Antibody design against a gammaproteobacterial host attachment protein

Host attachment protein, the target: MSKVWVVAADGSRAQILESPNRVGPLKPVSRLQHPEARMKDSELYADAPGRAFDSAGTGRHAMENEVDAKKMESVRFAKQLCSFLQEKSRAGAFDKLVLAAAPQFLGLLRDNLDKNVREKISAEVDKDLANERPDDIRGHLPDFLY

Starting antibody Fv, with heavy (HC) and light (LC) chains each numbered sequentially: VH: EVQLVESGGGLIQPGGSLRLSCAASGFTFDNYPTSWVRQAPGKGLEWVSVIKLADRTNYADSVKGRFTISRDNSKNTLYLQMSSLRAEDTAVYYCARANEDGSWYWGQGTMVTVSS VL: DIQMTQSPFTLSASVGDRVTITCRASQSIFKYLNWYQQKPGKAPKLLIYAASSLQSGVPSRFSGSESGTDFTLTISSLQPEDFATYYCQQYGSHPWTFGQGTKVEIK

Here is the predicted structure of the unmutated complex.
Amino acid sequence: MSKVWVVAADGSRAQILESPNRVGPLKPVSRLQHPEARMKDSELYADAPGRAFDSAGTGRHAMENEVDAKKMESVRFAKQLCSFLQEKSRAGAFDKLVLAAAPQFLGLLRDNLDKNVREKISAEVDKDLANERPDDIRGHLPDFLY
Amino acid sequence: EVQLVESGGGLIQPGGSLRLSCAASGFTFDNYPTSWVRQAPGKGLEWVSVIKLADRTNYADSVKGRFTISRDNSKNTLYLQMSSLRAEDTAVYYCARANEDGSWYWGQGTMVTVSS
Amino acid sequence: DIQMTQSPFTLSASVGDRVTITCRASQSIFKYLNWYQQKPGKAPKLLIYAASSLQSGVPSRFSGSESGTDFTLTISSLQPEDFATYYCQQYGSHPWTFGQGTKVEIK
Repeated sequence: MSKVWVVAADGSRAQILESPNRVGPLKPVSRLQHPEARMKDSELYADAPGRAFDSAGTGRHAMENEVDAKKMESVRFAKQLCSFLQEKSRAGAFDKLVLAAAPQFLGLLRDNLDKNVREKISAEVDKDLANERPDDIRGHLPDFLY
Repeated sequence: EVQLVESGGGLIQPGGSLRLSCAASGFTFDNYPTSWVRQAPGKGLEWVSVIKLADRTNYADSVKGRFTISRDNSKNTLYLQMSSLRAEDTAVYYCARANEDGSWYWGQGTMVTVSS
Repeated sequence: DIQMTQSPFTLSASVGDRVTITCRASQSIFKYLNWYQQKPGKAPKLLIYAASSLQSGVPSRFSGSESGTDFTLTISSLQPEDFATYYCQQYGSHPWTFGQGTKVEIK
């Protein structure tokens, strides 16, 4: 019997859940967060130096910089999450891994996981389930986790 | 000894109703995905319905709204309630239960014939 | 619904031949594909699960492989007991669906 971990993640948070087998229910075992990837629009528009009176020409560049910054923070979170998974894999915490995230973030995870962890991936679900309850997450996953 | 035994098949008129049963021995259904699969005479296999963890269910489009799968774990029995039966529902109906290792236990099947 | 396009529908072969049966899924099912063998009057028997995993008790002459949405069952050296109908079945998305079947006959 293989112990299964399920990672339900977006660019700023992840739930780590465990099933004892390929068909079982999920129990939470950990959470990871990277709140910098959720930078508030109001903080951007309110806190930009000199921007309060400069209502036009700089807004497009600020939005481009904000998108690049959020993307970079999501890349940092993907690296953080992958490092966590790699550490736990070496410690024998799971035998099979299921990833649930939107396609762009799945790509970031695949790009940052080592071969050992990638070989444990038994399923990928192209859905952002990071904020769902464990039972609802389970309902979106394949009936057979491996 | 593990067995799945289907019963409840027979001859029925179009528009009629039947309930199929599948009794398990040697193991329990529990949370394992357990299905009805049918095969019309001389034709291929068609998945009909599954009941799984938390009694969540799925149905083939051809039977949705007419068939209801259920499971009574205290009696270790799977059911298929069929209504508004049509000639195209004529088939051998198999009960199948998924195992941890990816295999399936299968019953012997029960024949349902829908004819005027 | 995911359509499983299985080919060929009928295949004539001799004992000892390498036999290849193909299924194509109409959309991604990752590796959630079973291969079944069925003989007349019998329930289906699982050969391969998860596209390439050999079921316990199934001879090693059976193998499965995948490339994208294309799945292949291979019998490396056909035996007399392998004359049967073979079905692929996807379980990656509901409703689960089968291919139409491939009947393997004695040449």

All structures and effects described here were computed, and none was measured by experiment.

Candidate 1. HC Arg56Glu with LC His94Arg underperformed the starting design by a wide margin in silico. HC Arg56, in CDR-H2, had grazed target Asp135, Arg138 and Gly139, while LC His94, in CDR-L3, had hydrogen-bonded to target Asp143. An acid near Asp135 may have been unfavorable, but the complex could not be modelled reliably, leaving the cause uncertain.

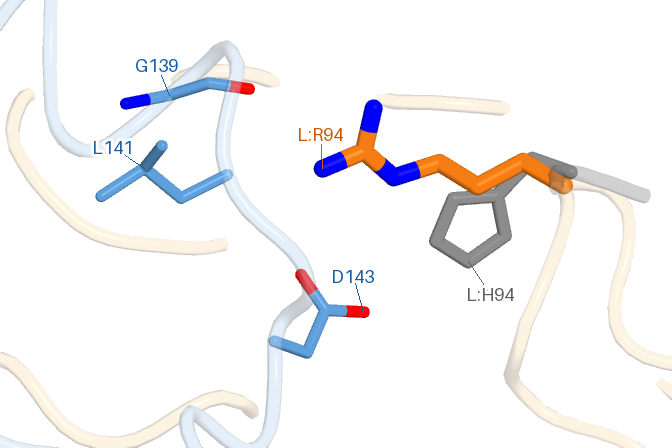
LC His94Arg is shown with target Gly139, Leu141 and Asp143, with the old side chain gray, the new one orange and target residues blue. Throughout, dashed lines are the polar contacts of just the one model drawn; the text goes by what most predictions agree on, which may be fewer bonds.

Candidate 2. HC Leu53Ile with HC Gly102Asp was predicted to be tolerated, and the starting design remained the incumbent. In CDR-H2, the isoleucine kept contact with target Pro25 but exchanged Arg138 for Gly24. The aspartate, in CDR-H3, formed a salt bridge with target Arg22, which glycine had only brushed, yet the pair brought no net gain.

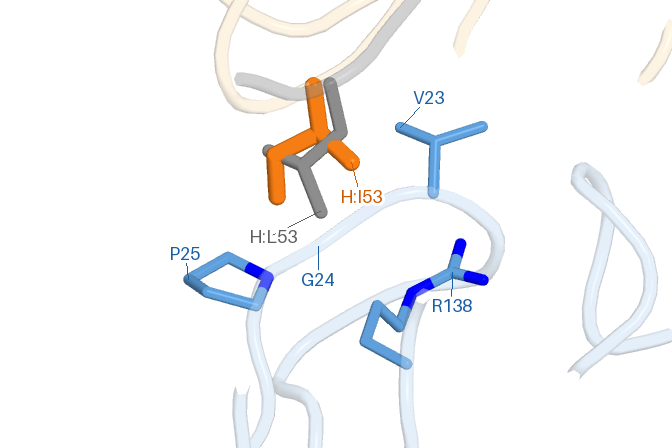
HC Leu53Ile is shown with target Val23, Gly24, Pro25 and Arg138.

Candidate 3. HC Arg56Gln with HC Glu100Tyr underperformed in silico and was dropped. Glutamine lost the arginine's light contact with the target helix around Asp135. In CDR-H3, residue 100 left target Met1 to lie against Asn21 and make a backbone hydrogen bond to Tyr146. HC Leu53 also lost target Arg138, and LC Tyr32 lost target Ala123, so a loosened hold on both flanks may have outweighed the new contacts.

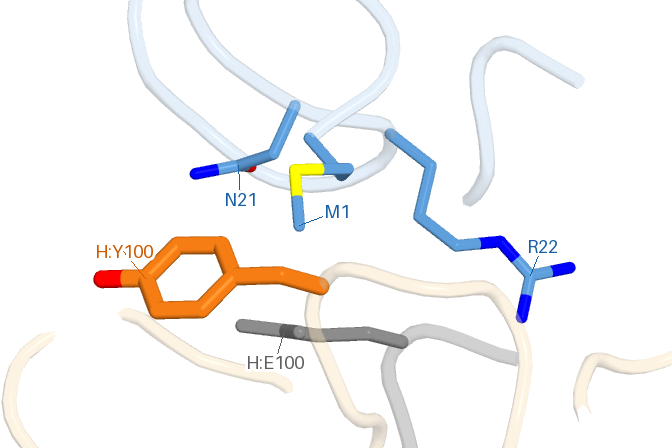
HC Glu100Tyr is shown with target Met1, Asn21 and Arg22.

Candidate 4. HC Lys52Arg with LC Phe30Gly made no appreciable difference in silico, so the incumbent stayed. Arginine preserved the CDR-H2 salt bridge to target Asp143, as expected of another long, basic side chain. Glycine gave up the CDR-L1 ring's packing against target Ser122 and Ala123, suggesting that this contact was either dispensable or compensated.

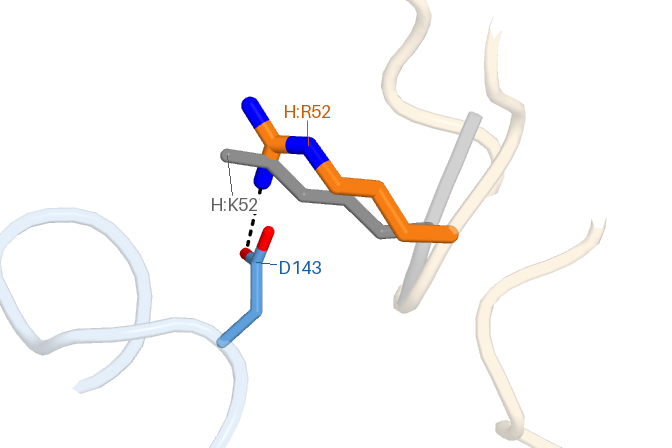
HC Lys52Arg is shown with target Asp143.

Candidate 5. HC Lys52Arg with LC Tyr91His outperformed the starting design in silico and became the incumbent. HC Arg52 again paired with target Asp143. In CDR-L3, histidine retained the tyrosine's contact with target Phe144 and added Tyr146, which also settled against LC Lys31, Tyr32 and Ala50. The smaller ring may have made room for the target's terminal tyrosine, although neither mutation was tested alone.

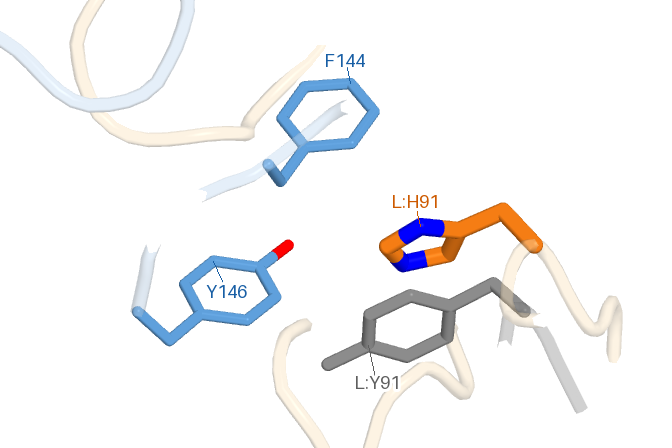
LC Tyr91His is shown with target Phe144 and Tyr146.

Candidate 6. LC Ala50Tyr with LC His94Lys was predicted to be damaging and was not kept. The CDR-L2 alanine had rested against target Tyr146, whereas tyrosine hydrogen-bonded to the target Ser122 backbone, and LC Lys31 lost Tyr146 too. Lysine at LC 94 turned the hydrogen bond with target Asp143 into a salt bridge. Crowding of the Tyr146 site was a plausible cause, but the lysine may also have contributed.

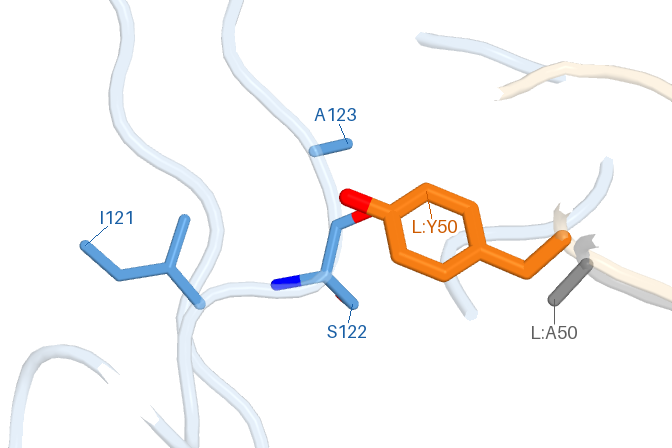
LC Ala50Tyr is shown with target Ile121, Ser122 and Ala123, with the old binder superposed on the new pose.

Candidate 7. HC Tyr32Glu with LC Phe30Trp was predicted to be advantageous, and both were carried forward. In CDR-H1, glutamate kept little of the tyrosine's packing on target Val23. The broad tryptophan ring covered target Ile121 through Glu124, where phenylalanine had reached only Ser122 in the incumbent. LC Tyr32 also gained target Phe144, so closer light-chain packing may have driven the gain.

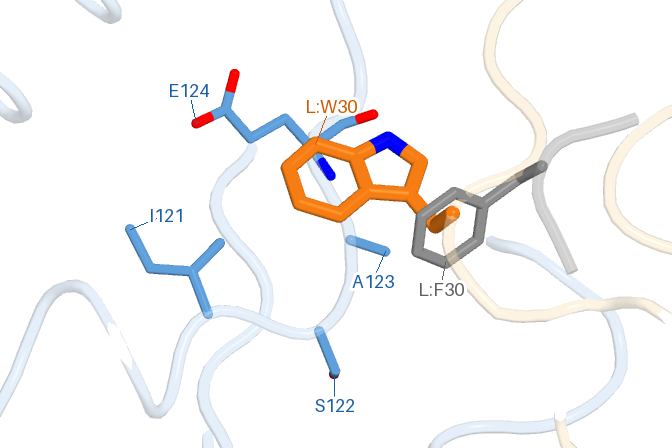
LC Phe30Trp is shown with target Ile121, Ser122, Ala123 and Glu124.

Candidate 8. HC Leu53Phe with LC Trp30Phe outperformed the incumbent in silico and replaced it. HC Phe53 kept target Pro25 and Arg138 and added Gly24, a flat ring being well suited to lying over glycine and proline. The restored LC Phe30 now covered the same stretch as tryptophan, so that coverage did not require the larger ring. HC Arg52 gained a hydrogen bond to the target Gly139 backbone, despite nearing the like charge of Arg138.

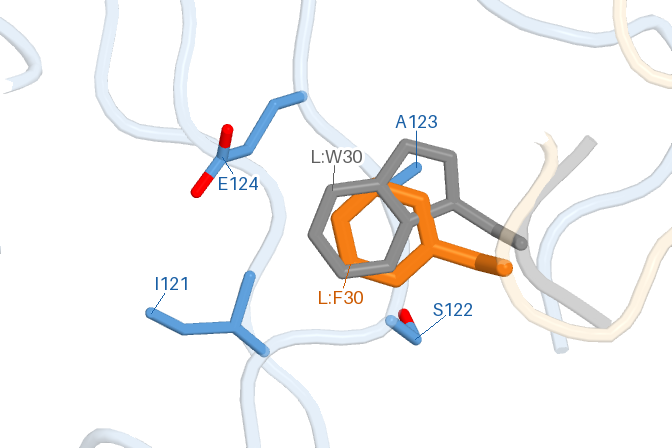
LC Trp30Phe is shown with target Ile121, Ser122, Ala123 and Glu124.

Candidate 9. LC Phe30Asn with LC Tyr32Trp was predicted to be severely damaging and was discarded. Asparagine replaced the packing along target Ile121 to Glu124 with a hydrogen bond to the Ser122 backbone. Tryptophan, also in CDR-L1, still touched target Phe144 and Tyr146 but lost the tyrosine's contact with Pro142 and its hydrogen bond to the Phe144 backbone. Since glycine had been tolerated at LC 30 in an earlier background, LC 32 was the likelier cause.

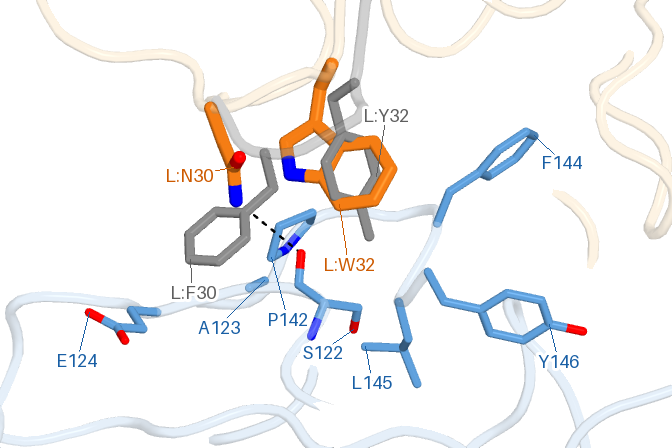
LC Tyr32Trp and LC Phe30Asn are shown with target Ser122 to Glu124, Pro142 and Phe144 to Tyr146.

Candidate 10. HC Ala54Arg with LC Gly92Phe outperformed in silico, giving a new incumbent. In CDR-H2, where alanine had made no lasting contact, arginine formed a salt bridge with target Asp135. In CDR-L3, phenylalanine lay against target Pro142, which glycine had scarcely reached. Each filled a largely unused position with complementary chemistry, and either or both could account for the gain.

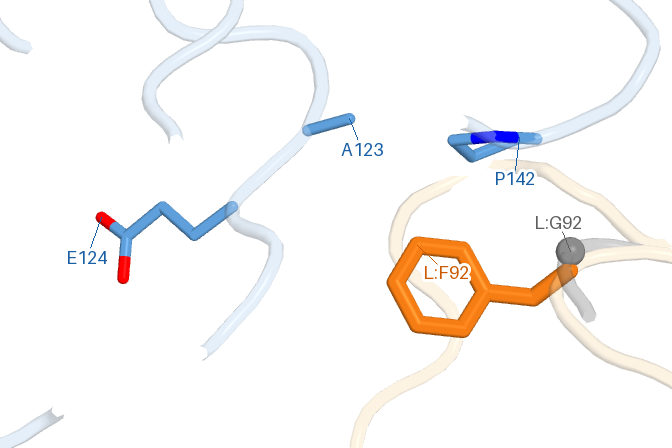
LC Gly92Phe is shown with target Ala123, Glu124 and Pro142.

Candidate 11. HC Arg54Asn with HC Gly102Glu was predicted to be tolerated and left the incumbent in place. Asparagine gave up the salt bridge to target Asp135, while glutamate made one to target Arg22 and packed against Tyr146. The two effects may have cancelled, or neither bridge may have mattered much, which would also fit the neutral result with aspartate at HC 102.

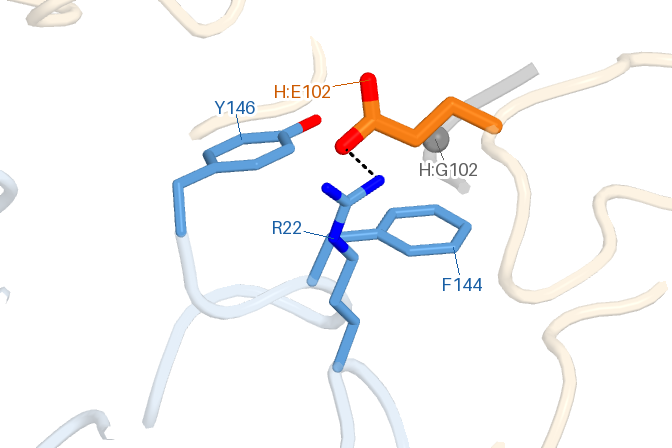
HC Gly102Glu is shown with target Arg22, Phe144 and Tyr146.

Candidate 12. HC Pro33Leu with LC Phe30His was neutral in silico and was not adopted. In CDR-H1, leucine kept target Val23 and Asp143 and added Phe144, although HC Ala98 lost that same ring. Histidine retained target Ala123 and Glu124, trading Ser122 for a hydrogen bond to the Glu124 backbone. Contacts appeared to have been redistributed rather than improved.

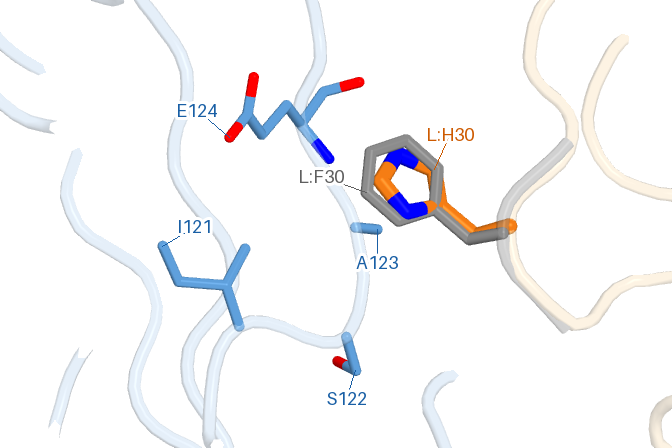
LC Phe30His is shown with target Ile121, Ser122, Ala123 and Glu124.

Candidate 13. HC Arg56Tyr with LC Tyr32Leu underperformed heavily in silico and was set aside. Tyrosine at HC 56 still touched target Gly139 but could not keep the salt bridge that arginine by then made with Asp136. Leucine retained target Pro142 and Tyr146 but lost both the packing on Phe144 and the hydrogen bond to its backbone. A polar anchor thus disappeared from each chain, and either loss could have been costly.

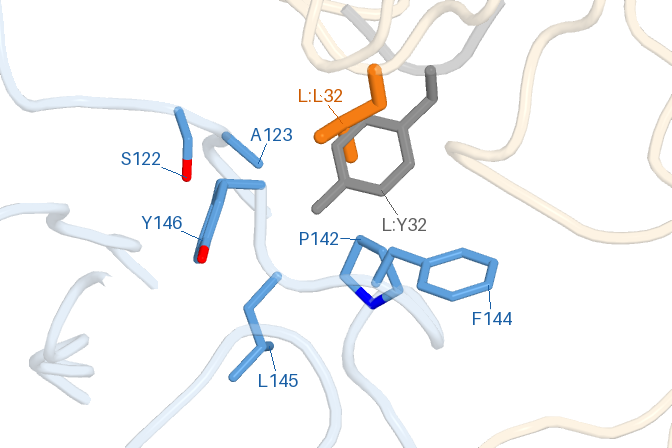
LC Tyr32Leu is shown with target Ser122, Ala123, Pro142 and Phe144 to Tyr146.

Candidate 14. LC Tyr32Lys with LC Phe92Tyr was predicted to be damaging, and the incumbent stood. Lysine lay along target Phe144 and Tyr146 but lost Pro142, and it hydrogen-bonded to the backbone of Ser122 instead of Phe144. LC Tyr92 kept target Pro142 and added a hydrogen bond to the Glu124 backbone. Suspicion therefore fell on LC 32, where tryptophan, leucine and lysine had all lost the same hydrogen bond.

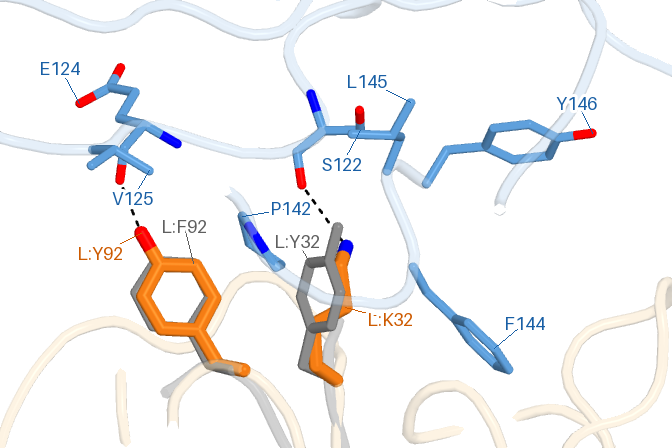
LC Tyr32Lys and LC Phe92Tyr are shown with target Ser122, Glu124, Val125, Pro142 and Phe144 to Tyr146.

Candidate 15. HC Ala98Gly with LC Trp96Tyr matched the incumbent in silico without displacing it. Removing the CDR-H3 methyl group left only a glancing contact with target Phe144. In CDR-L3, tyrosine hydrogen-bonded to target Asp143, which tryptophan had only skimmed in the incumbent. The polar gain may have balanced the packing loss.

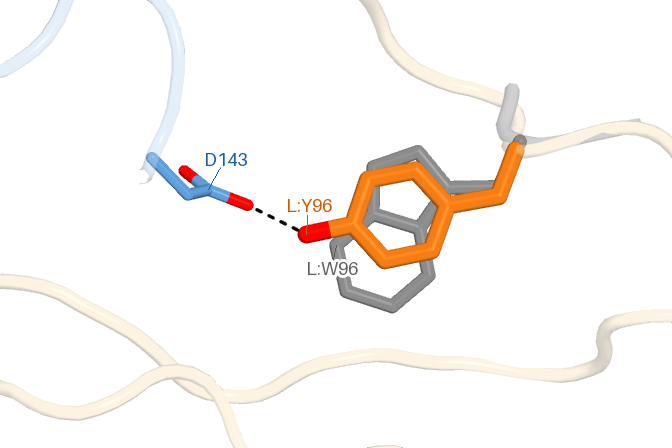
LC Trp96Tyr is shown with target Asp143.

Candidate 16. HC Gly102Phe with HC Trp104Phe was predicted to be tolerated but was not retained. HC Phe102 packed against target Arg22, Phe144 and Tyr146, all barely reached by glycine, while the smaller ring at HC 104 lost target Phe144. One CDR-H3 aromatic may simply have taken over from another.

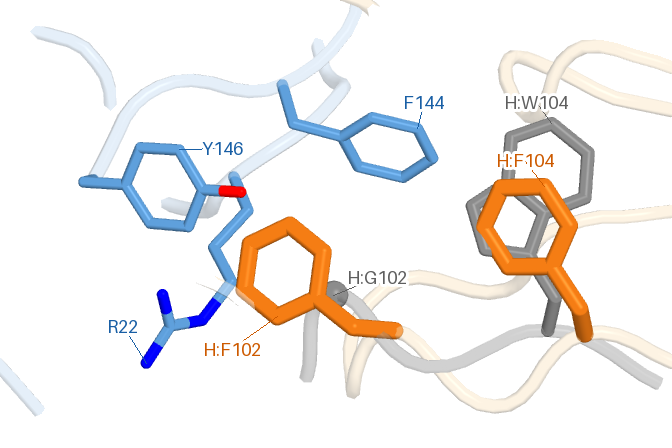
HC Gly102Phe and HC Trp104Phe are shown with target Arg22, Phe144 and Tyr146.

Candidate 10 was the best overall and far outperformed the starting design in silico, with a confidently modelled interface. It carried HC Tyr32Glu, Lys52Arg, Leu53Phe and Ala54Arg, together with LC Tyr91His and Gly92Phe.

Final design: VH: EVQLVESGGGLIQPGGSLRLSCAASGFTFDNEPTSWVRQAPGKGLEWVSVIRFRDRTNYADSVKGRFTISRDNSKNTLYLQMSSLRAEDTAVYYCARANEDGSWYWGQGTMVTVSS VL: DIQMTQSPFTLSASVGDRVTITCRASQSIFKYLNWYQQKPGKAPKLLIYAASSLQSGVPSRFSGSESGTDFTLTISSLQPEDFATYYCQQHFSHPWTFGQGTKVEIK

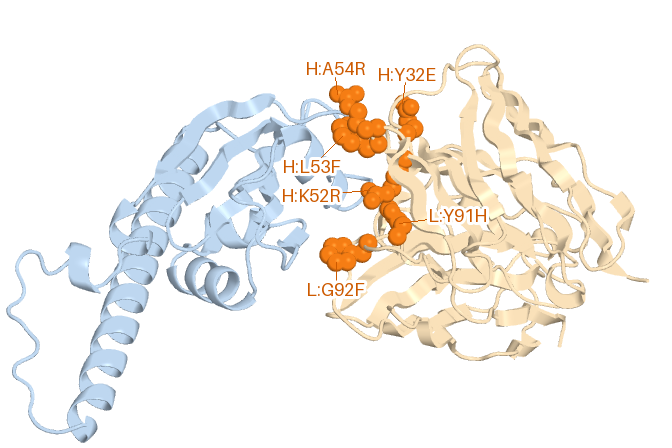
The final complex is shown with the target pale blue, the binder pale orange and the side chains that differ from the start as orange spheres.

Overall, the predictions favored enclosing the target's C-terminal loop, from Pro142 to Tyr146, with mostly aromatic side chains. LC Tyr32 lay along this loop and hydrogen-bonded to its backbone. LC Phe92 covered Pro142, HC Ala98 and Trp104 met Phe144, and LC His91 with the small LC Ala50 accommodated Tyr146. Target Asp143 was best served by a basic residue at HC 52 and a hydrogen-bonding partner in LC His94.

On the flanks, the predictions favored arginines at HC 56 and, less decisively, HC 54 facing target Asp136 and Asp135, with phenylalanine at HC 53 over target Gly24, Pro25 and Arg138. LC 30 accepted several rings along target Ser122 to Glu124, and added contacts from HC 102 to target Arg22 brought no net benefit. The changes to avoid were replacing LC Tyr32 or HC Arg56 and, more tentatively, placing a bulky residue at LC 50 or a long basic one at LC 94. Every candidate with one of these underperformed in silico, though always alongside a second mutation.